Designing a minibinder against a DUF3303 domain-containing protein

The binder covers a surface where the edge of a beta sheet meets neighboring helices, offering backbone to pair with and hydrophobic side chains to rest against. This surface belongs to a DUF3303 domain-containing protein from Streptomycetaceae.

Target sequence: MRVLLTVQMDTEKANKAITGKTLAHTMKSVFERIKPEAAYFGTKDGMRTAYVVFELDEPSDIPTVAEPFFQDLGAKVTFMPVMNFDEVQAGLQKVGAS

Starting binder, 80 residues: NNEEEEEDEEVIEVLMELIDEVREARENGEEEKIIEVQFNPSWPEEVWDVIYELIFGDDYEASIKKAEKIIEKLEKRLKQ

At the start, the binder's strand and the loop after it follow the sheet edge, with Ile35 and Val37 making backbone hydrogen bonds to target Phe41 and Ala39, respectively. The binder's second helix brings Glu45, Tyr52, Ile55 and Phe56 to the interface.

All structures and binding changes here are computed predictions, not laboratory measurements. Every edit is in the binder, and each mutant is compared with its parent, the best design so far.

1. Problem: What does Ile55Leu do in the second helix? Solution: The mutant ranks about level with the parent, which stays. Either side chain rests against target Phe41, suggesting that this hydrophobic contact tolerates a change in branching.

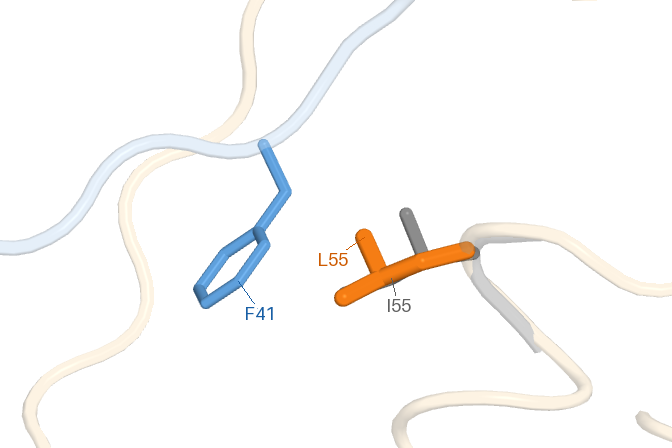
Ile55Leu beside target Phe41, with the old side chain in gray, the new one in orange and the target in blue. Throughout, dashed lines are the polar contacts of just the one model drawn; the discussion ignores those that don't recur across predictions.

2. Problem: How does Glu31Lys/Lys33His fare? Solution: It scores about the same as the parent and is set aside. Binder Glu31, in a loop, only grazes target Thr43, and lysine there finds no steady partner. On the strand, His33 brushes target Phe41 and Gly42 as lightly as Lys33 does, so little contact is gained or lost.

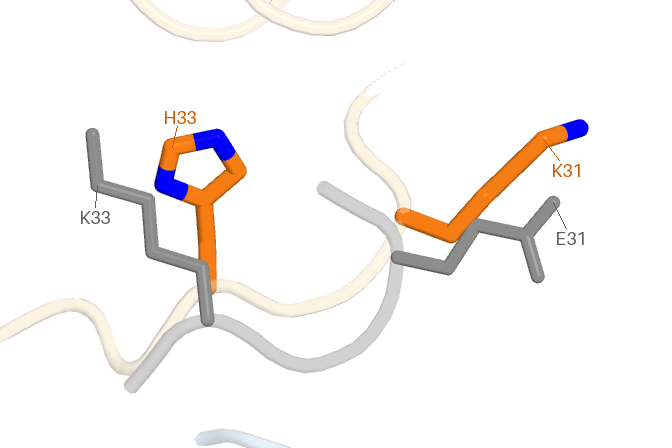
Glu31Lys/Lys33His, with no target residue near enough to draw.

3. Problem: What follows from Glu45Asn/Tyr52Arg, both in the second helix? Solution: The mutant ranks worse and is dropped. In the parent, Glu45 hydrogen-bonds to target His25, while Tyr52 lies against target Leu23, Ala24, Met27 and Phe41. The mutant cannot be placed reliably on the target. Putting a charge on that hydrophobic patch may be costly, as may losing the glutamate.

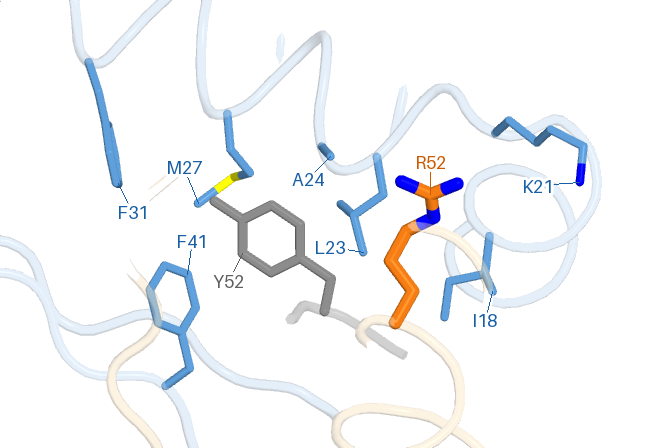
Tyr52Arg among target residues including Leu23, Ala24, Met27 and Phe41.

4. Problem: Where does Tyr52Arg/Phe56Leu rank? Solution: Lower than the parent, which is kept. Binder Phe56 ordinarily nestles among target Met9, Ile18, Leu23, Phe41 and Arg48. Leucine may fill that space less well, and arginine again brings charge to a nonpolar site. With the mutant's position uncertain, both explanations remain inferences.

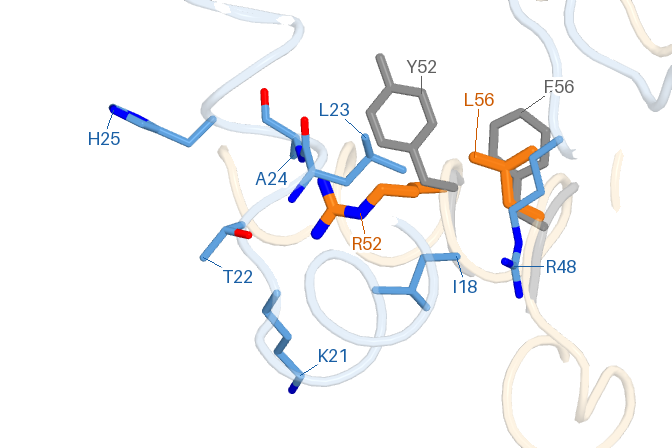
Tyr52Arg/Phe56Leu overlaid on the parent's pose, near target Ile18, Leu23, Ala24 and Arg48.

5. Problem: What is the effect of Glu32His/Ile34Trp? Solution: This pair scores below the parent and is discarded. The parent's loop residue Glu32 hardly reaches target Thr43, whereas its strand residue Ile34 sits against target Tyr40. No dependable arrangement emerges for the mutant. Tryptophan could crowd the paired strands, though its effect cannot be separated from the histidine's.

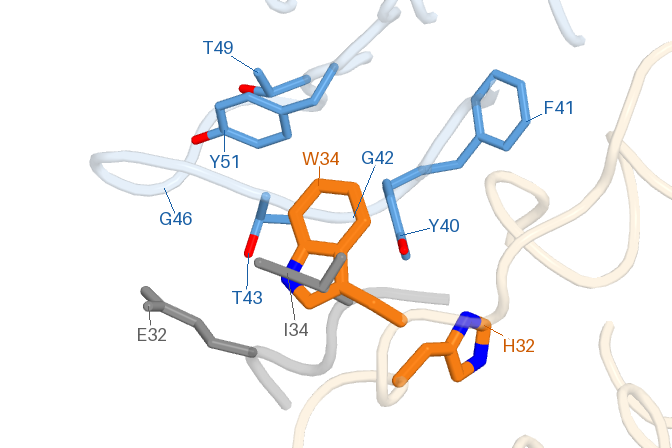
Glu32His/Ile34Trp with target residues including Tyr40, Thr43 and Tyr51.

6. Problem: How does the second helix take Trp48Phe/Asp49His? Solution: The design ranks worse, so the parent stands. Binder Trp48 only skims target Ala24, and Asp49 skims target Lys21 and Ala24, yet the mutant has no clear placement. Such light contacts do not explain the result.

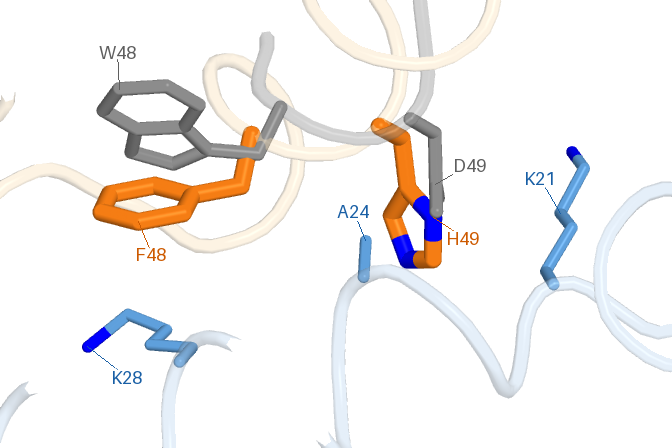
Trp48Phe/Asp49His near target Lys21, Ala24 and Lys28.

7. Problem: What happens with Tyr52Arg/Lys66Arg? Solution: It ranks lower and is not carried forward. Binder Lys66, in the third helix, lies near the similarly charged target Lys21, and arginine keeps that positive charge. As with the earlier Arg52 mutants, the modelled complex is unreliable. That makes Arg52 the common suspect, although none of these mutants tests it alone.

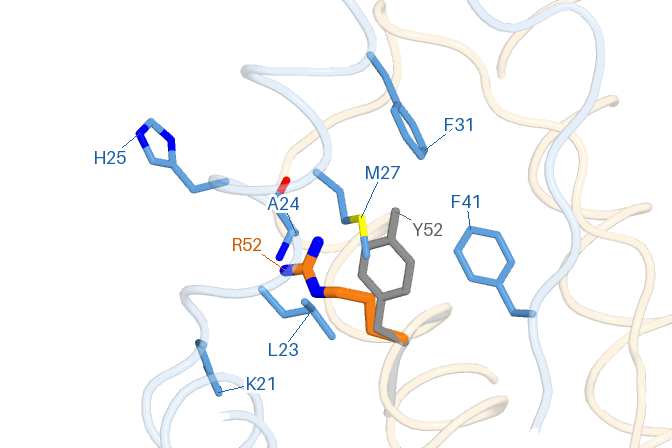
Tyr52Arg overlaid on the parent's pose, near target Leu23, Ala24, Met27 and Phe41.

8. Problem: How does Glu36Asp/Phe39Ile compare? Solution: The mutant scores below the parent, which remains. Before the edits, strand residue Glu36 leans on target Tyr40, and loop residue Phe39 on target Lys28 and Phe31. Both replacements are smaller and might fall short of those partners, but the new geometry is too uncertain to tell.

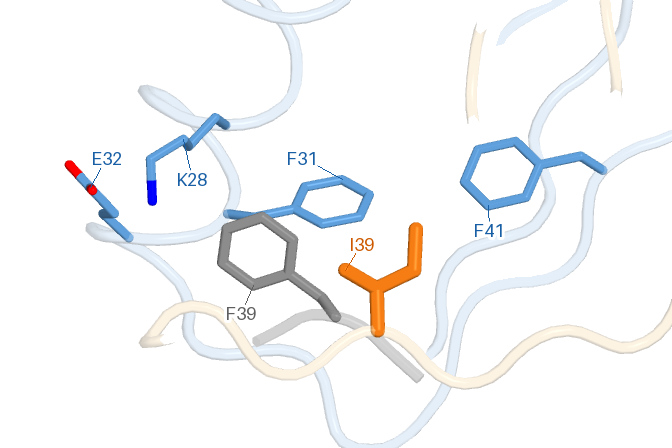
Phe39Ile with target Lys28, Phe31, Glu32 and Phe41.

9. Problem: What comes of Glu36Met/Glu45Asp? Solution: The ranking is essentially unchanged, and the parent stays. Binder Met36 keeps the contact with target Tyr40. Where binder Glu45 hydrogen-bonds to target His25 and rests against His25 and Lys28, the shorter Asp45 forms a salt bridge with Lys28. One polar interaction may be standing in for another.

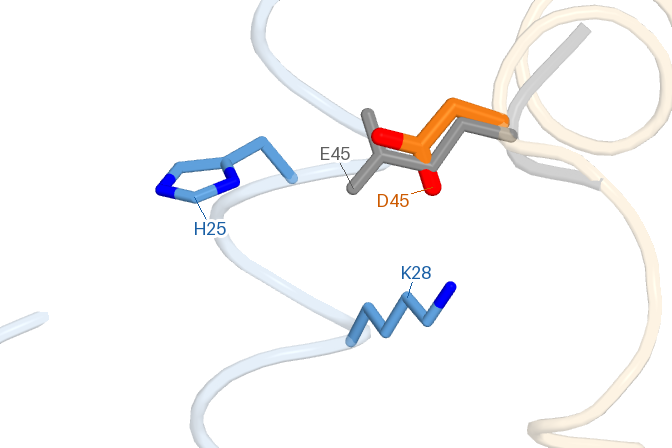
Glu45Asp beside target His25 and Lys28.

10. Problem: What does Glu45Ser do on its own? Solution: It ranks worse and is dropped. The parent's contacts with target His25 and Lys28 give way to a complex with no trustworthy pose. Serine is short and uncharged, and since aspartate is tolerated while the asparagine mutant also ranks lower, an acidic group probably matters here.

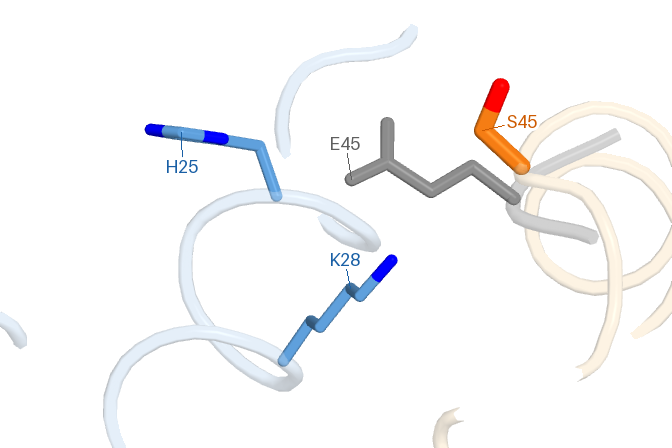
Glu45Ser beside target His25 and Lys28.

11. Problem: How does Glu36Tyr fare on the strand? Solution: It roughly ties with the parent and is not adopted. Tyrosine lies against target Tyr40 just as glutamate and methionine do. This contact seems to accept quite different chemistries from side chains of sufficient length.

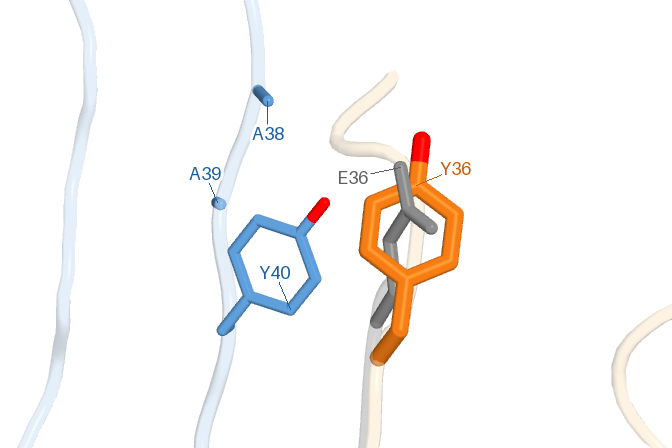
Glu36Tyr with target Ala38, Ala39 and Tyr40.

12. Problem: Where does Lys33Tyr/Tyr52Leu land? Solution: It scores far above the parent and takes its place. Binder Lys33 only grazes the target, but Tyr33 settles against target Gly42 and Thr43 and pairs its backbone with Thr43. Binder Leu52 keeps tyrosine's partners, target Leu23, Ala24, Met27 and Phe41. Elsewhere, binder Phe39 trades target Lys28 for Phe41, the backbone of binder Pro41 hydrogen-bonds to target Lys28, binder Trp48 gains target Met27, and binder Phe56 loses target Leu23. Longer strand pairing and a more compact residue at 52 may together seat the binder better, but neither edit can be credited alone.

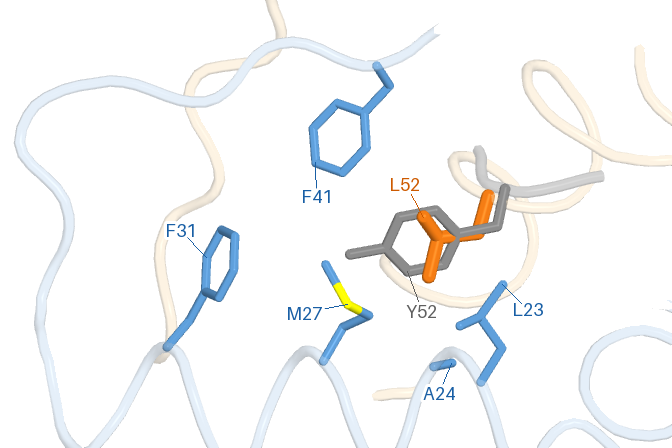
Tyr52Leu with target Leu23, Ala24, Met27, Phe31 and Phe41.

13. Problem: What does Phe39Ile/Phe56Trp do? Solution: The mutant ranks higher and becomes the parent. In the binder's loop, Ile39 retains the contacts with target Phe31 and Phe41. Binder Trp56 keeps target Met9, Phe41 and Arg48, including a backbone hydrogen bond to Arg48, and also reaches Leu23 and Thr49. It hydrogen-bonds to the backbone of target Gly42 too, which a phenylalanine ring cannot do. Binder Asp49 loses touch with target Lys21. Tryptophan's larger ring and NH group plausibly explain the gain, though Ile39 may contribute.

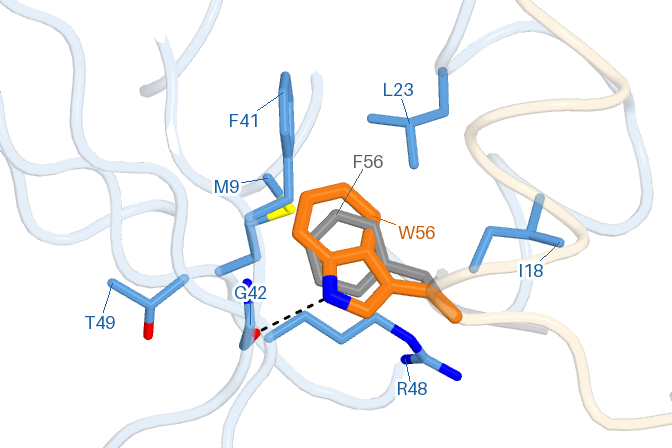
Phe56Trp among target residues including Met9, Leu23, Phe41, Gly42, Arg48 and Thr49.

14. Problem: What is the effect of Ala25Ile in the first helix? Solution: It ranks better and is carried forward as the parent. Neither side chain makes steady contact with the target. Elsewhere, binder Asp49 regains target Lys21, binder Glu53 loses its salt bridge to that lysine, and binder Glu32 comes near the similarly charged target Asp45. These shifts do not account for the gain, which might arise indirectly from packing within the binder.

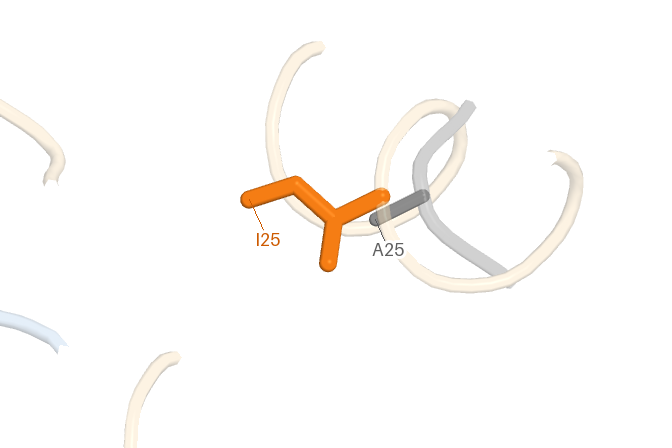
Ala25Ile, with no target residue near enough to draw.

15. Problem: How does Asp49Tyr/Leu52Phe compare? Solution: It scores on a par with the parent, which is retained. Binder Tyr49 touches target Lys21 as aspartate does, and Phe52 covers the same patch as leucine. Binder Trp56 loses target Thr49, while binder Lys66 no longer sits close to target Lys21. The larger rings appear to fit without adding much.

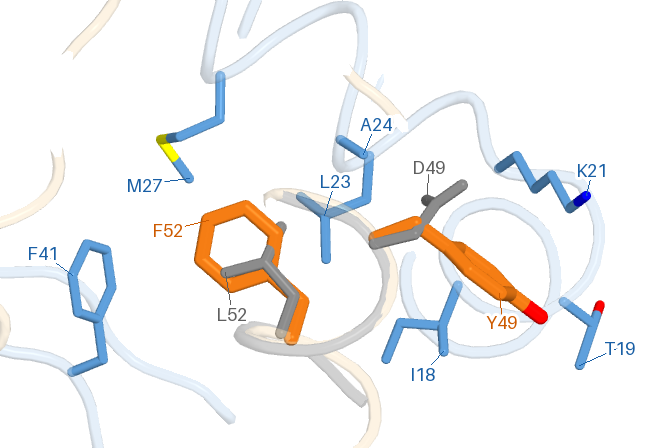
Asp49Tyr/Leu52Phe with target residues including Lys21, Leu23, Ala24, Met27 and Phe41.

16. Problem: What happens with Val37Ile/Leu52Asn? Solution: The mutant ranks lower, and the parent stays. Binder Ile37 preserves valine's backbone bond to target Ala39 and its contact with Phe41. Binder Asn52, however, keeps only target Leu23, giving up Ala24, Met27 and Phe41, and binder Trp56 loses target Thr49. A polar amide on the hydrophobic patch is the likelier cause, though the edits are not tested separately.

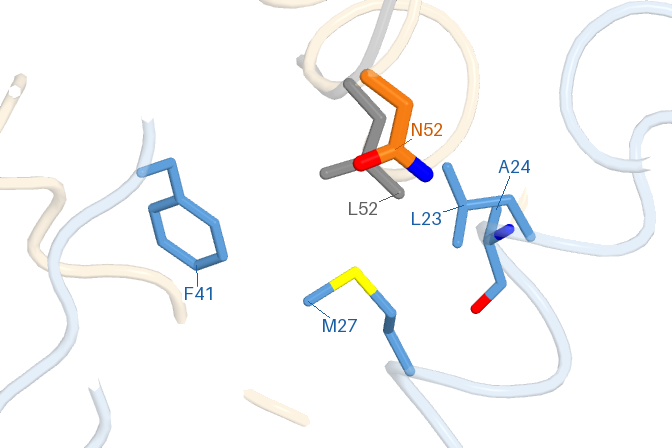
Leu52Asn with target Leu23, Ala24, Met27 and Phe41.

The best design is mutant 14, which carries Ala25Ile/Lys33Tyr/Phe39Ile/Tyr52Leu/Phe56Trp. It ranks far better than the start, and its interface is predicted with confidence.

Final sequence: NNEEEEEDEEVIEVLMELIDEVREIRENGEEEYIIEVQINPSWPEEVWDVILELIWGDDYEASIKKAEKIIEKLEKRLKQ

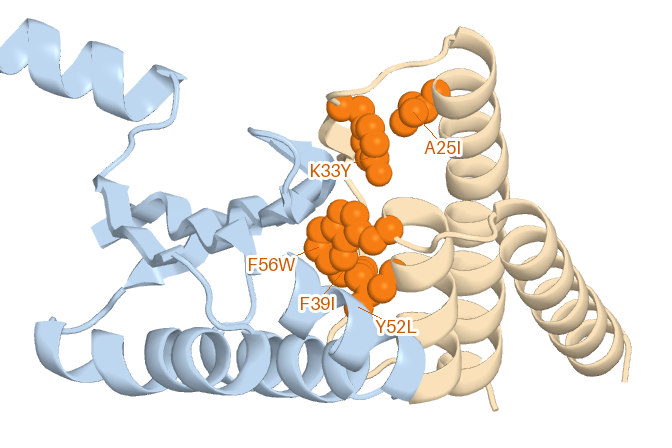
The whole final complex, with the target in pale blue, the binder in pale orange and side chains that differ from the start as orange spheres.

Against this target, the predictions favor a binder that pairs along the sheet edge, joining the backbones of binder positions 33, 35 and 37 to target Thr43, Phe41 and Ala39. Tyrosine at 33 adds packing there. Binder Ile34 and a fairly long side chain at 36 cover target Tyr40, while a hydrophobic residue at 39 meets target Phe31 and Phe41.

On the binder's second helix, they favor a nonpolar leucine or phenylalanine at 52, tryptophan at 48 against target Met27, Lys28 and Phe31, and isoleucine or leucine at 55. Tryptophan at 56 combines broad packing with a hydrogen bond, and an acidic residue at 45 suits target His25 and Lys28. Away from the interface, isoleucine at binder position 25 is preferred to alanine.

The predictions argue against serine at binder position 45 and, on the evidence of paired edits, against arginine or asparagine at 52. A bulky tryptophan at 34 and smaller side chains at 48 or 56 also deserve caution, though each appears only alongside another edit.